# Substitutions in a minibinder against a Rhizomicrobium NifX family protein

The target was a putative Fe-Mo cluster-binding NifX family protein from Rhizomicrobium, possibly a single domain of it.

Target sequence: MKFAVASEDFQSISGHAGHAARFLVYEAEAGEHPVEIARIDLNEEQTVHNFKGGAHPLDGVQVLIAGSAGGCFVEKMKERGITTVVAPNMAPATAVAAYMLGILAPLTEAGACSCSHEH

Starting 85-residue binder: NRREQRRKERLARQMRGMISRLERKWPDNPLVQRRLRYARKLVDFHLENATADTMAWIAREYRVLVARIDRAAKGGPAGPAFLAQ

The predicted pose of the binder on its target:
Amino acid sequence: MKFAVASEDFQSISGHAGHAARFLVYEAEAGEHPVEIARIDLNEEQTVHNFKGGAHPLDGVQVLIAGSAGGCFVEKMKERGITTVVAPNMAPATAVAAYMLGILAPLTEAGACSCSHEH
Amino acid sequence: NRREQRRKERLARQMRGMISRLERKWPDNPLVQRRLRYARKLVDFHLENATADTMAWIAREYRVLVARIDRAAKGGPAGPAFLAQ
């Protein structure tokens, strides 16, 4: 199972998933420690907020972890078959391990903000 | 620092204790044993990679996890699916 973790400094989990440009990519199997296998650097037009459609660099992962995410982001990820998880205040590898254990739950739409914006 | 490391080690001992108790309770349940083996392996991972505050949160979640595993092993309707994860 592959994970993308929003991380502007490649050391800590970053918030604002829709505007995130940098991701750590982990692979994790049941019974094994998470392993960083890649990094993704998006340009401005490739951030999920700005992306206009088509194949995306994030399409290779099953789970995306960020410090925060809005309802619009969660919807966009769901359309790509990507599960969104919020995990502030921990190391990226710790968050991946916590998800694999089942102690870190996916973000549901009930906990996310509206996708509707007037501004 | 040494205080932070000692706190993490205390938390790791607590987590291993919770796991050991449940291993002894369900010795003949291979799904329980598999879930607990993974949880135990990750205690060392967390000890190496988490801050003491994060480790304290993880230890609280291990209490919830152990309770869920115990409930599932008792034969709740979602039990087999949860244990198979």

Every structure and every effect on binding described here was predicted computationally, and none was measured.

The starting design sat on the target through helices 2 and 3. Along helix 2, R35, Y38, K41, L42 and F45 covered the target's G31–P34 loop and its helical residues A93, A97, M100 and L101. Along helix 3, T54 and W57 met target loop residues N89 and M90, while E61, Y62 and L65 gathered around target I103. Each mutant was built on and compared with the reference, the best design up to that point, beginning with this one.

## 1. Y38N and K41R

On helix 2, Y38 had packed against target G31, M100 and L101 and hydrogen-bonded to the E32 backbone. K41 had bonded to the target's G31 backbone and touched H33. The mutant was superior by the score and became the reference. N38 lay against target A30 and G31, and both R41 and L42 touched G31. The smaller asparagine may have let the helix settle against this loop, but neither substitution was isolated.

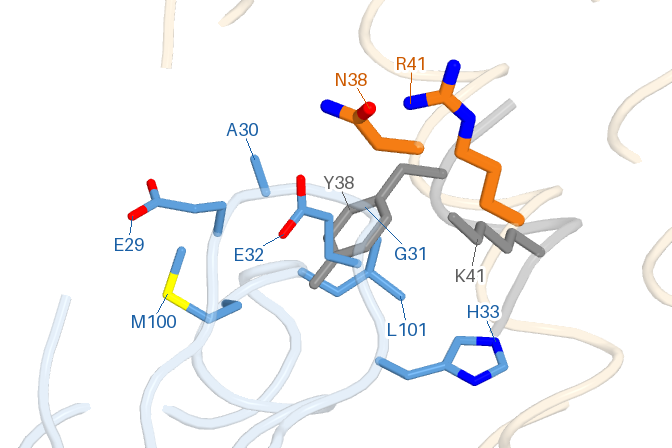
Y38N and K41R beside target E29–H33, M100 and L101, with old side chains gray, new ones orange and target residues blue. The close-ups each come from a single predicted structure, whose polar contacts are dashed; the discussion ignores those that don't recur across predictions.

## 2. L42Y and E61R

L42 on helix 2 had touched target G31, H33 and L101, and E61 on helix 3 had rested on target I103. This pair was superior by the score, and both substitutions were carried forward. Y42 hydrogen-bonded to the target backbone at E29, G31 and E32 and packed against G31, E32, A97, M100 and L101. R61 stayed on I103. Tyrosine plausibly suited a site with both nonpolar side chains and exposed backbone, although arginine may share the credit.

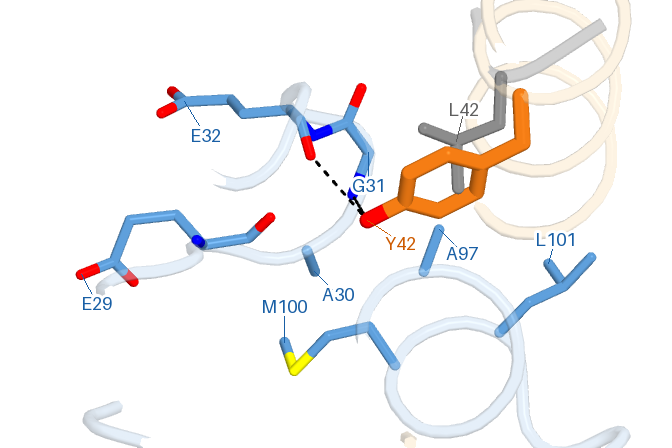
L42Y with target E29–E32, A97, M100 and L101.

## 3. A39Y and R61M

A39 on helix 2 had contacted target L101, and R61 had contacted target I103. The score placed the mutant far below the reference. Both new residues kept those partners, but R35 lost its bond to the L101 backbone and Y62 left I103. Crowding at 39 or the lost charge at 61 could have been responsible.

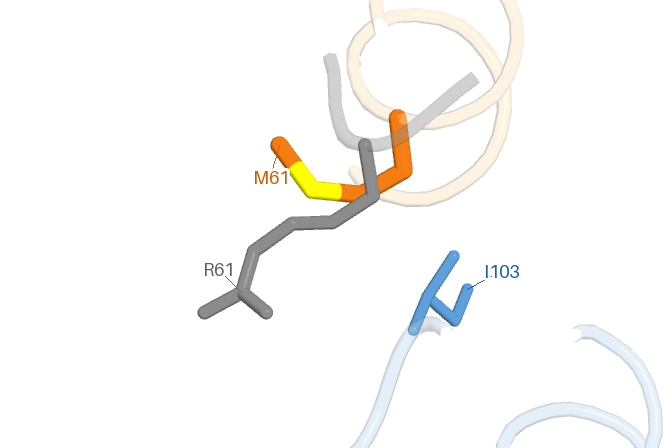
R61M beside target I103.

## 4. R35Y and R61L

R35 on helix 2 had hydrogen-bonded to the target's L101 backbone, while R61 lay on target I103. By the score, the result was greatly inferior. The mutant could not be placed reliably on the target, so no contacts were available to explain the cost of removing these two arginines.

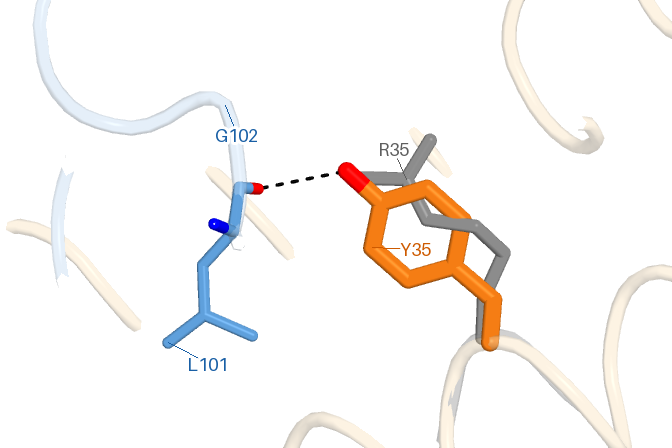
R35Y near target L101 and G102.

## 5. F45M and L65M

F45 on helix 2 had covered target H33, P34, A93 and A97, and L65 on helix 3 had touched target L101 and I103. The double methionine mutant was inferior by the score. All those contacts survived and M45 added target T94, but A39 and I58 lost their partners. Flexible methionine may have filled these sites less snugly.

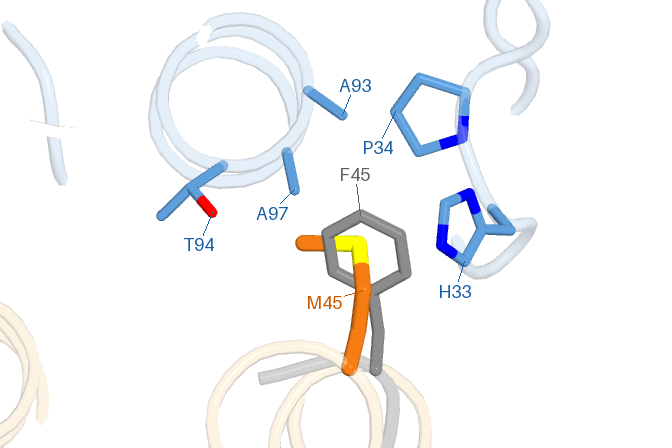
F45M among target H33, P34, A93, T94 and A97.

## 6. T54V and R61L

T54 on helix 3 had rested on target M90, and R61 on target I103. The mutant proved far inferior by the score. V54 and L61 kept those contacts, while A39, W57 and Y62 each lost one. Valine removed a hydroxyl, but the recurrence of R61L in a large decline cast more suspicion on position 61.

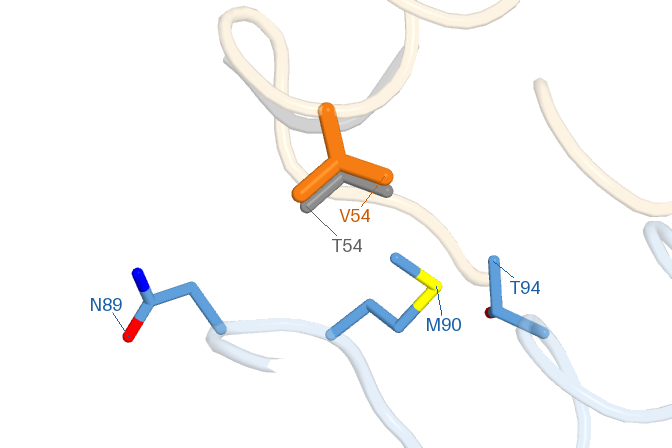
T54V near target N89, M90 and T94.

## 7. R35K and R61A

These substitutions replaced the arginine bonded to the target's L101 backbone and the one lying on target I103. The outcome was inferior by the score. K35 only grazed L101, and A61 still touched I103. Nonpolar contact with I103 seemed insufficient at 61, though the lost bond at 35 could also have mattered.

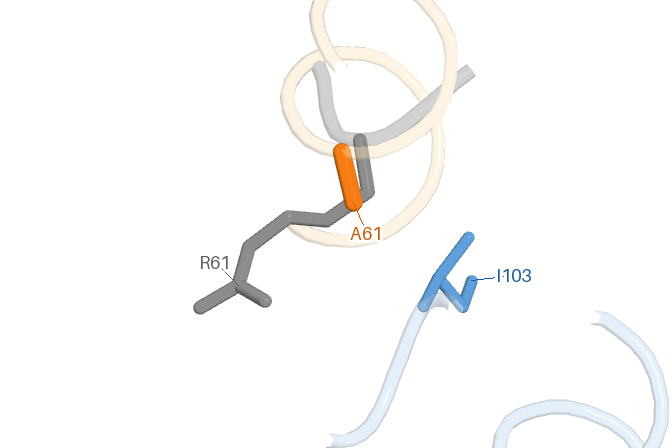
R61A beside target I103.

## 8. E48R and Y62L

E48 on helix 2 had no persistent target partner, whereas Y62 on helix 3 had packed against target L101 and I103. The score was essentially unchanged, and the reference stayed. R48 found no partner either, and L62 hardly reached I103. Y42 traded its bonds to target G31 and E32 for one to the T94 backbone, which perhaps compensated.

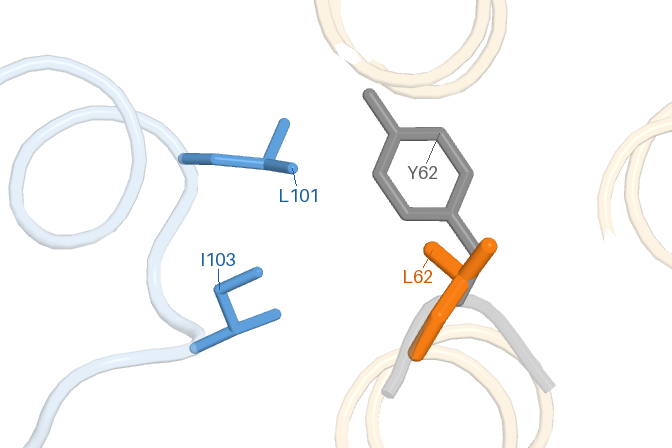
Y62L beside target L101 and I103.

## 9. N38Y

This substitution restored the original tyrosine where N38 had touched target G31. Mutant and reference were level by the score, and asparagine was retained. Y38 contacted target A30 and G31 without regaining M100 or L101, against which Y42 now packed. In this background, the larger side chain apparently offered no advantage.

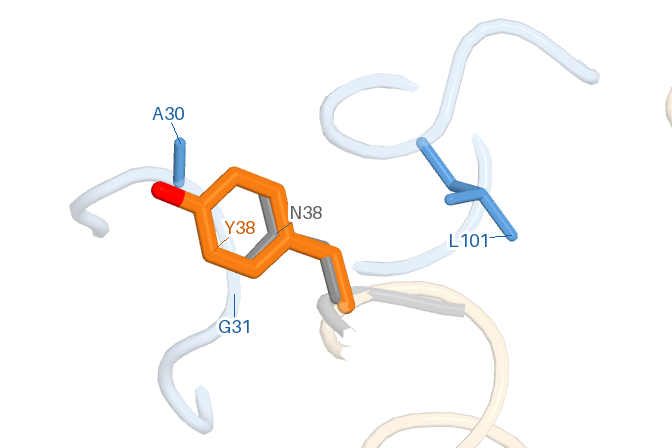
N38Y with target A30, G31 and L101.

## 10. N38M and A39I

N38 had lain against target G31, and its neighbor A39 against target L101. The pair was inferior by the score. M38 added target A30 and I39 kept L101, but Y42 lost its bond to G31 and L65 left L101. Since 38 had tolerated tyrosine, the branched isoleucine at 39 was the likelier cause.

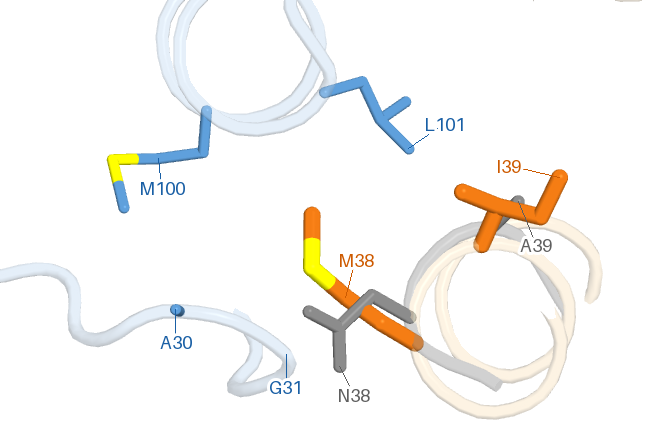
N38M and A39I with target A30, G31, M100 and L101.

## 11. R41M and R61V

R41 had packed on target G31, and R61 on target I103. By the score, this mutant fell far short of the reference. Its position on the target was uncertain, leaving no contacts to interpret. The decline matched earlier mutants with a nonpolar residue at 61, although R41M may have contributed.

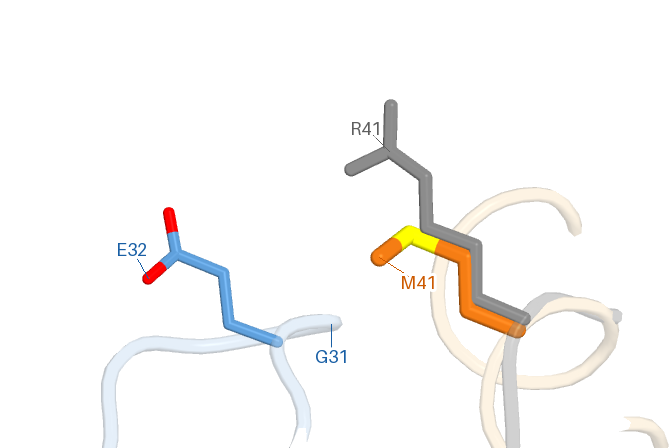
R41M, laid onto the reference's pose, beside target G31 and E32.

## 12. R35F and R68N

R35 had bonded to the target's L101 backbone, and R68 on helix 3 had just brushed target G102. The score showed no real difference, so neither substitution was kept. F35 packed against L101, while N68 had no lasting contact. Packing may have replaced the hydrogen bond, or both positions may have mattered little.

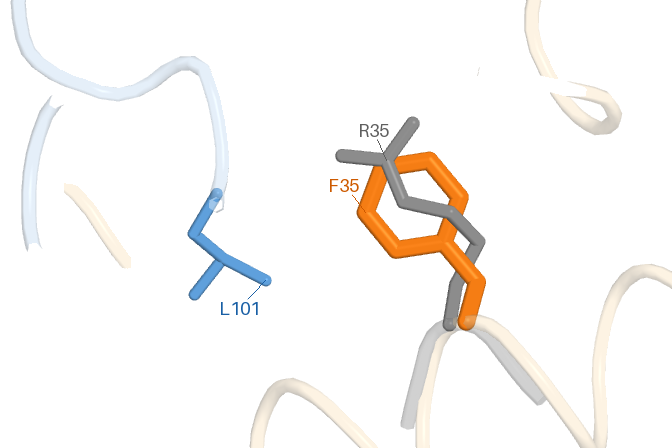
R35F beside target L101.

## 13. R35Q and N38W

The residues replaced were R35, bonded to the target's L101 backbone, and N38, resting on target G31. This mutant was comparable to the reference by the score and was set aside. Q35 made no stable contact, W38 lay on target A30 and G31, and I58 left target I103. The bond from 35 appeared dispensable, and 38 appeared to have room for a large ring.

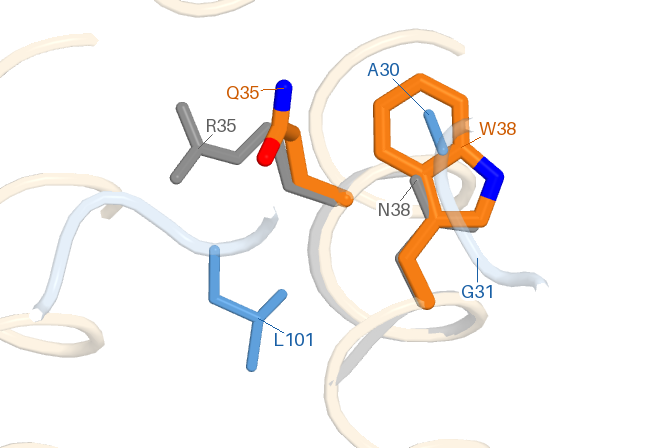
N38W and R35Q near target A30, G31 and L101.

## 14. A39P and R68H

A39 had touched target L101, while R68 had only skimmed target G102. The mutant came out inferior by the score. P39 still met L101 and H68 had no regular partner, but R35 and L65 lost L101, and I58 lost target I103. Proline lacks the amide hydrogen that a helix needs and may have distorted helix 2.

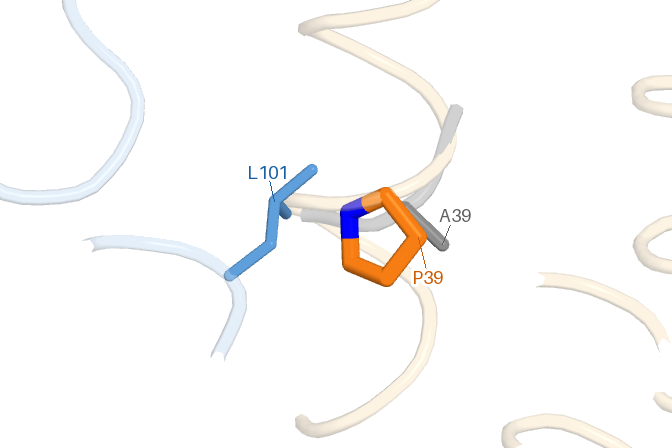
A39P beside target L101, with the old binder laid onto the new pose.

## 15. Y42W and I58V

Y42 had bonded to the target's E29, G31 and E32 backbone and packed on A97, M100 and L101. I58 on helix 3 had touched target I103. The combination was far inferior by the score. W42 abandoned the loop, bonding to the target's T94 backbone and packing on T94, A97, A98 and L101. V58 kept I103, but F45 lost target P34 and A93. The bulkier indole may have displaced helix 2, though valine's share was unknown.

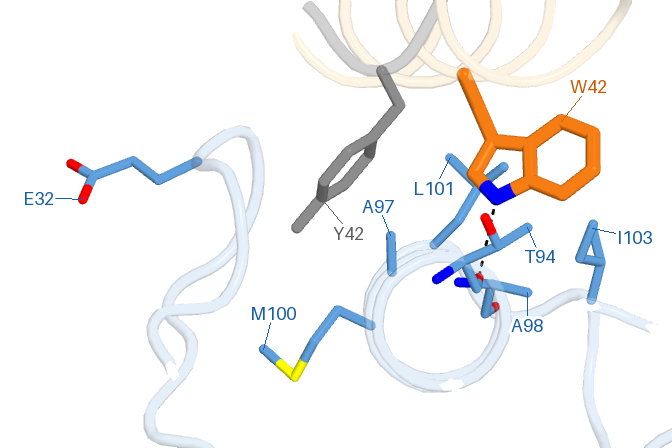
Y42W with target E32, T94, A97, A98, M100, L101 and I103.

## 16. N38Y and H46A

N38 had contacted target G31, and H46 on helix 2 had lightly touched target T94 and A97. The score rated this mutant inferior. Y38 reached target G31, M100 and L101, A46 made no consistent contact, and Y42 shifted from G31 toward target T94 and A98. Because N38Y alone had been neutral, the loss pointed to H46A, which perhaps opened space that let Y42 drift.

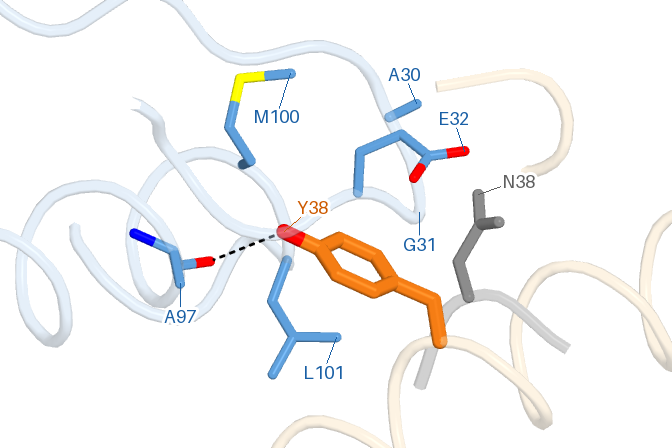
N38Y with target A30–E32, A97, M100 and L101.

## 17. R41K and Y42M

R41 had packed on target G31, while Y42 had bridged the target's E29–E32 backbone and its helix at A97, M100 and L101. The mutant was about equal by the score, and the reference stood. K41 grazed target G31 and E32, and M42 packed on both and on L101 without hydrogen bonds. Tyrosine's bonds thus seemed nonessential, provided the side chain still fitted against the loop.

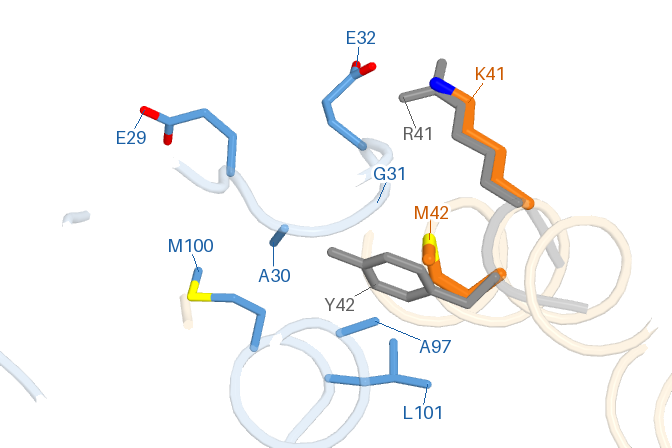
Y42M and R41K with target E29–E32, A97, M100 and L101.

## 18. L65R

L65 on helix 3 had packed against target L101 and I103. This single substitution was superior by the score and entered the reference. R65 lay against target G102, H46 settled onto target T94 and A97, and R41 gained a backbone hydrogen bond with target H33. R35 and A39 let go of L101. A long, polar-tipped side chain may have suited the exposed loop better than leucine and allowed helix 2 to reseat.

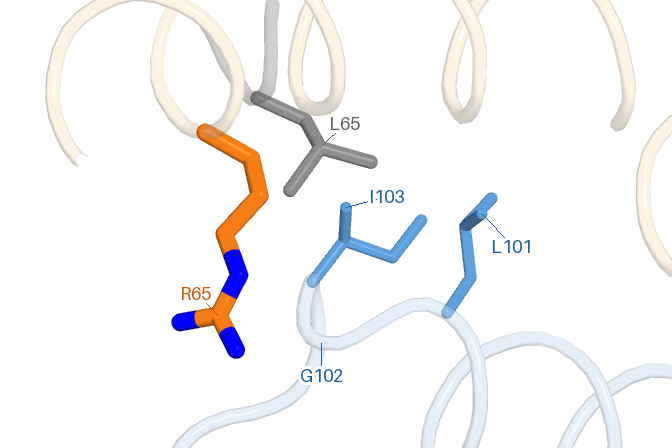
L65R beside target L101, G102 and I103.

## 19. N38R and I58L

N38 had touched target G31, and I58 had touched target I103. Against the updated reference, the mutant was far inferior by the score. R38 lay on target A30 and G31, while L58 only brushed target T94, A98 and I103. R65 gained a bond to the target's L101 backbone, but Y42 lost its E29 bond and H46 lost its packing. Given the earlier tolerance at 38, the altered branching at 58 was the likelier cause.

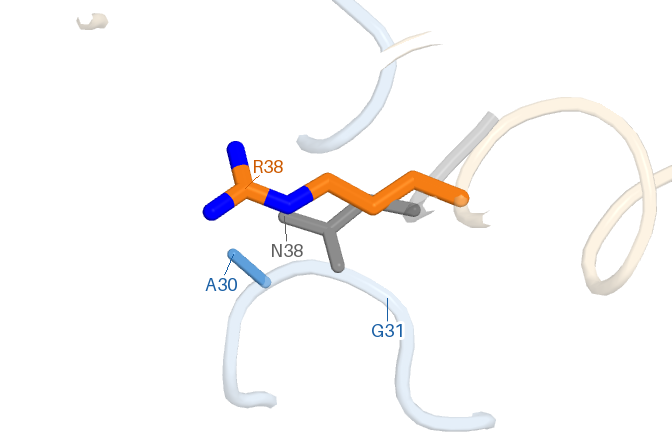
N38R beside target A30 and G31.

## The best design

Mutant 18 was the best overall, carrying Y38N, K41R, L42Y, E61R and L65R. It was far superior to the starting design by the score, and its interface was predicted with confidence.

Final sequence: NRREQRRKERLARQMRGMISRLERKWPDNPLVQRRLRNARRYVDFHLENATADTMAWIARRYRVRVARIDRAAKGGPAGPAFLAQ

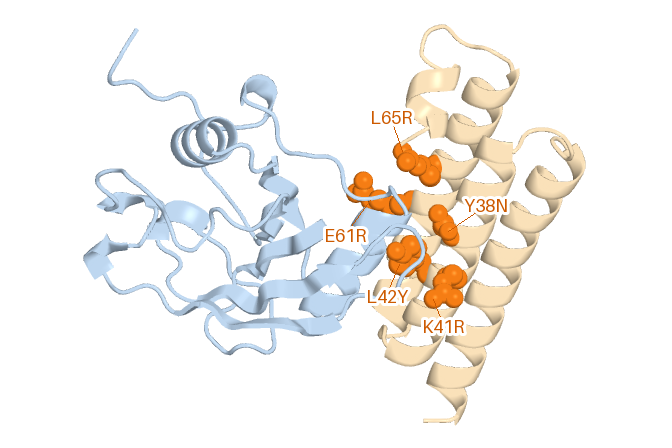
The final complex, with the target pale blue, the binder pale orange and side chains that differ from the start as orange spheres.

## What the predictions favored

On helix 2, the predictions favored a residue at 42 that spanned the target's G31–E32 loop and L101. Tyrosine did so with backbone hydrogen bonds, and methionine was tolerated alongside R41K. Phenylalanine at 45 covered target H33, P34, A93 and A97, histidine at 46 met target T94, A97 and A98, and arginine at 41 lay along the loop. Positions 35, 38, 48 and 68 appeared more permissive.

On helix 3, T54 and W57 covered target M90, while W57, I58, R61 and Y62 surrounded target I103. Despite that hydrophobic center, the predictions favored arginine at both 61 and 65, with the clearest evidence for L65R, which was tested alone.

The predictions argued against nonpolar residues at 61, bulky residues or proline at 39, tryptophan at 42, alanine at 46, and valine or leucine at 58. Each of these was tested with a second substitution, so these cautions remained inferences, with the repeated declines at 61 giving the strongest pattern.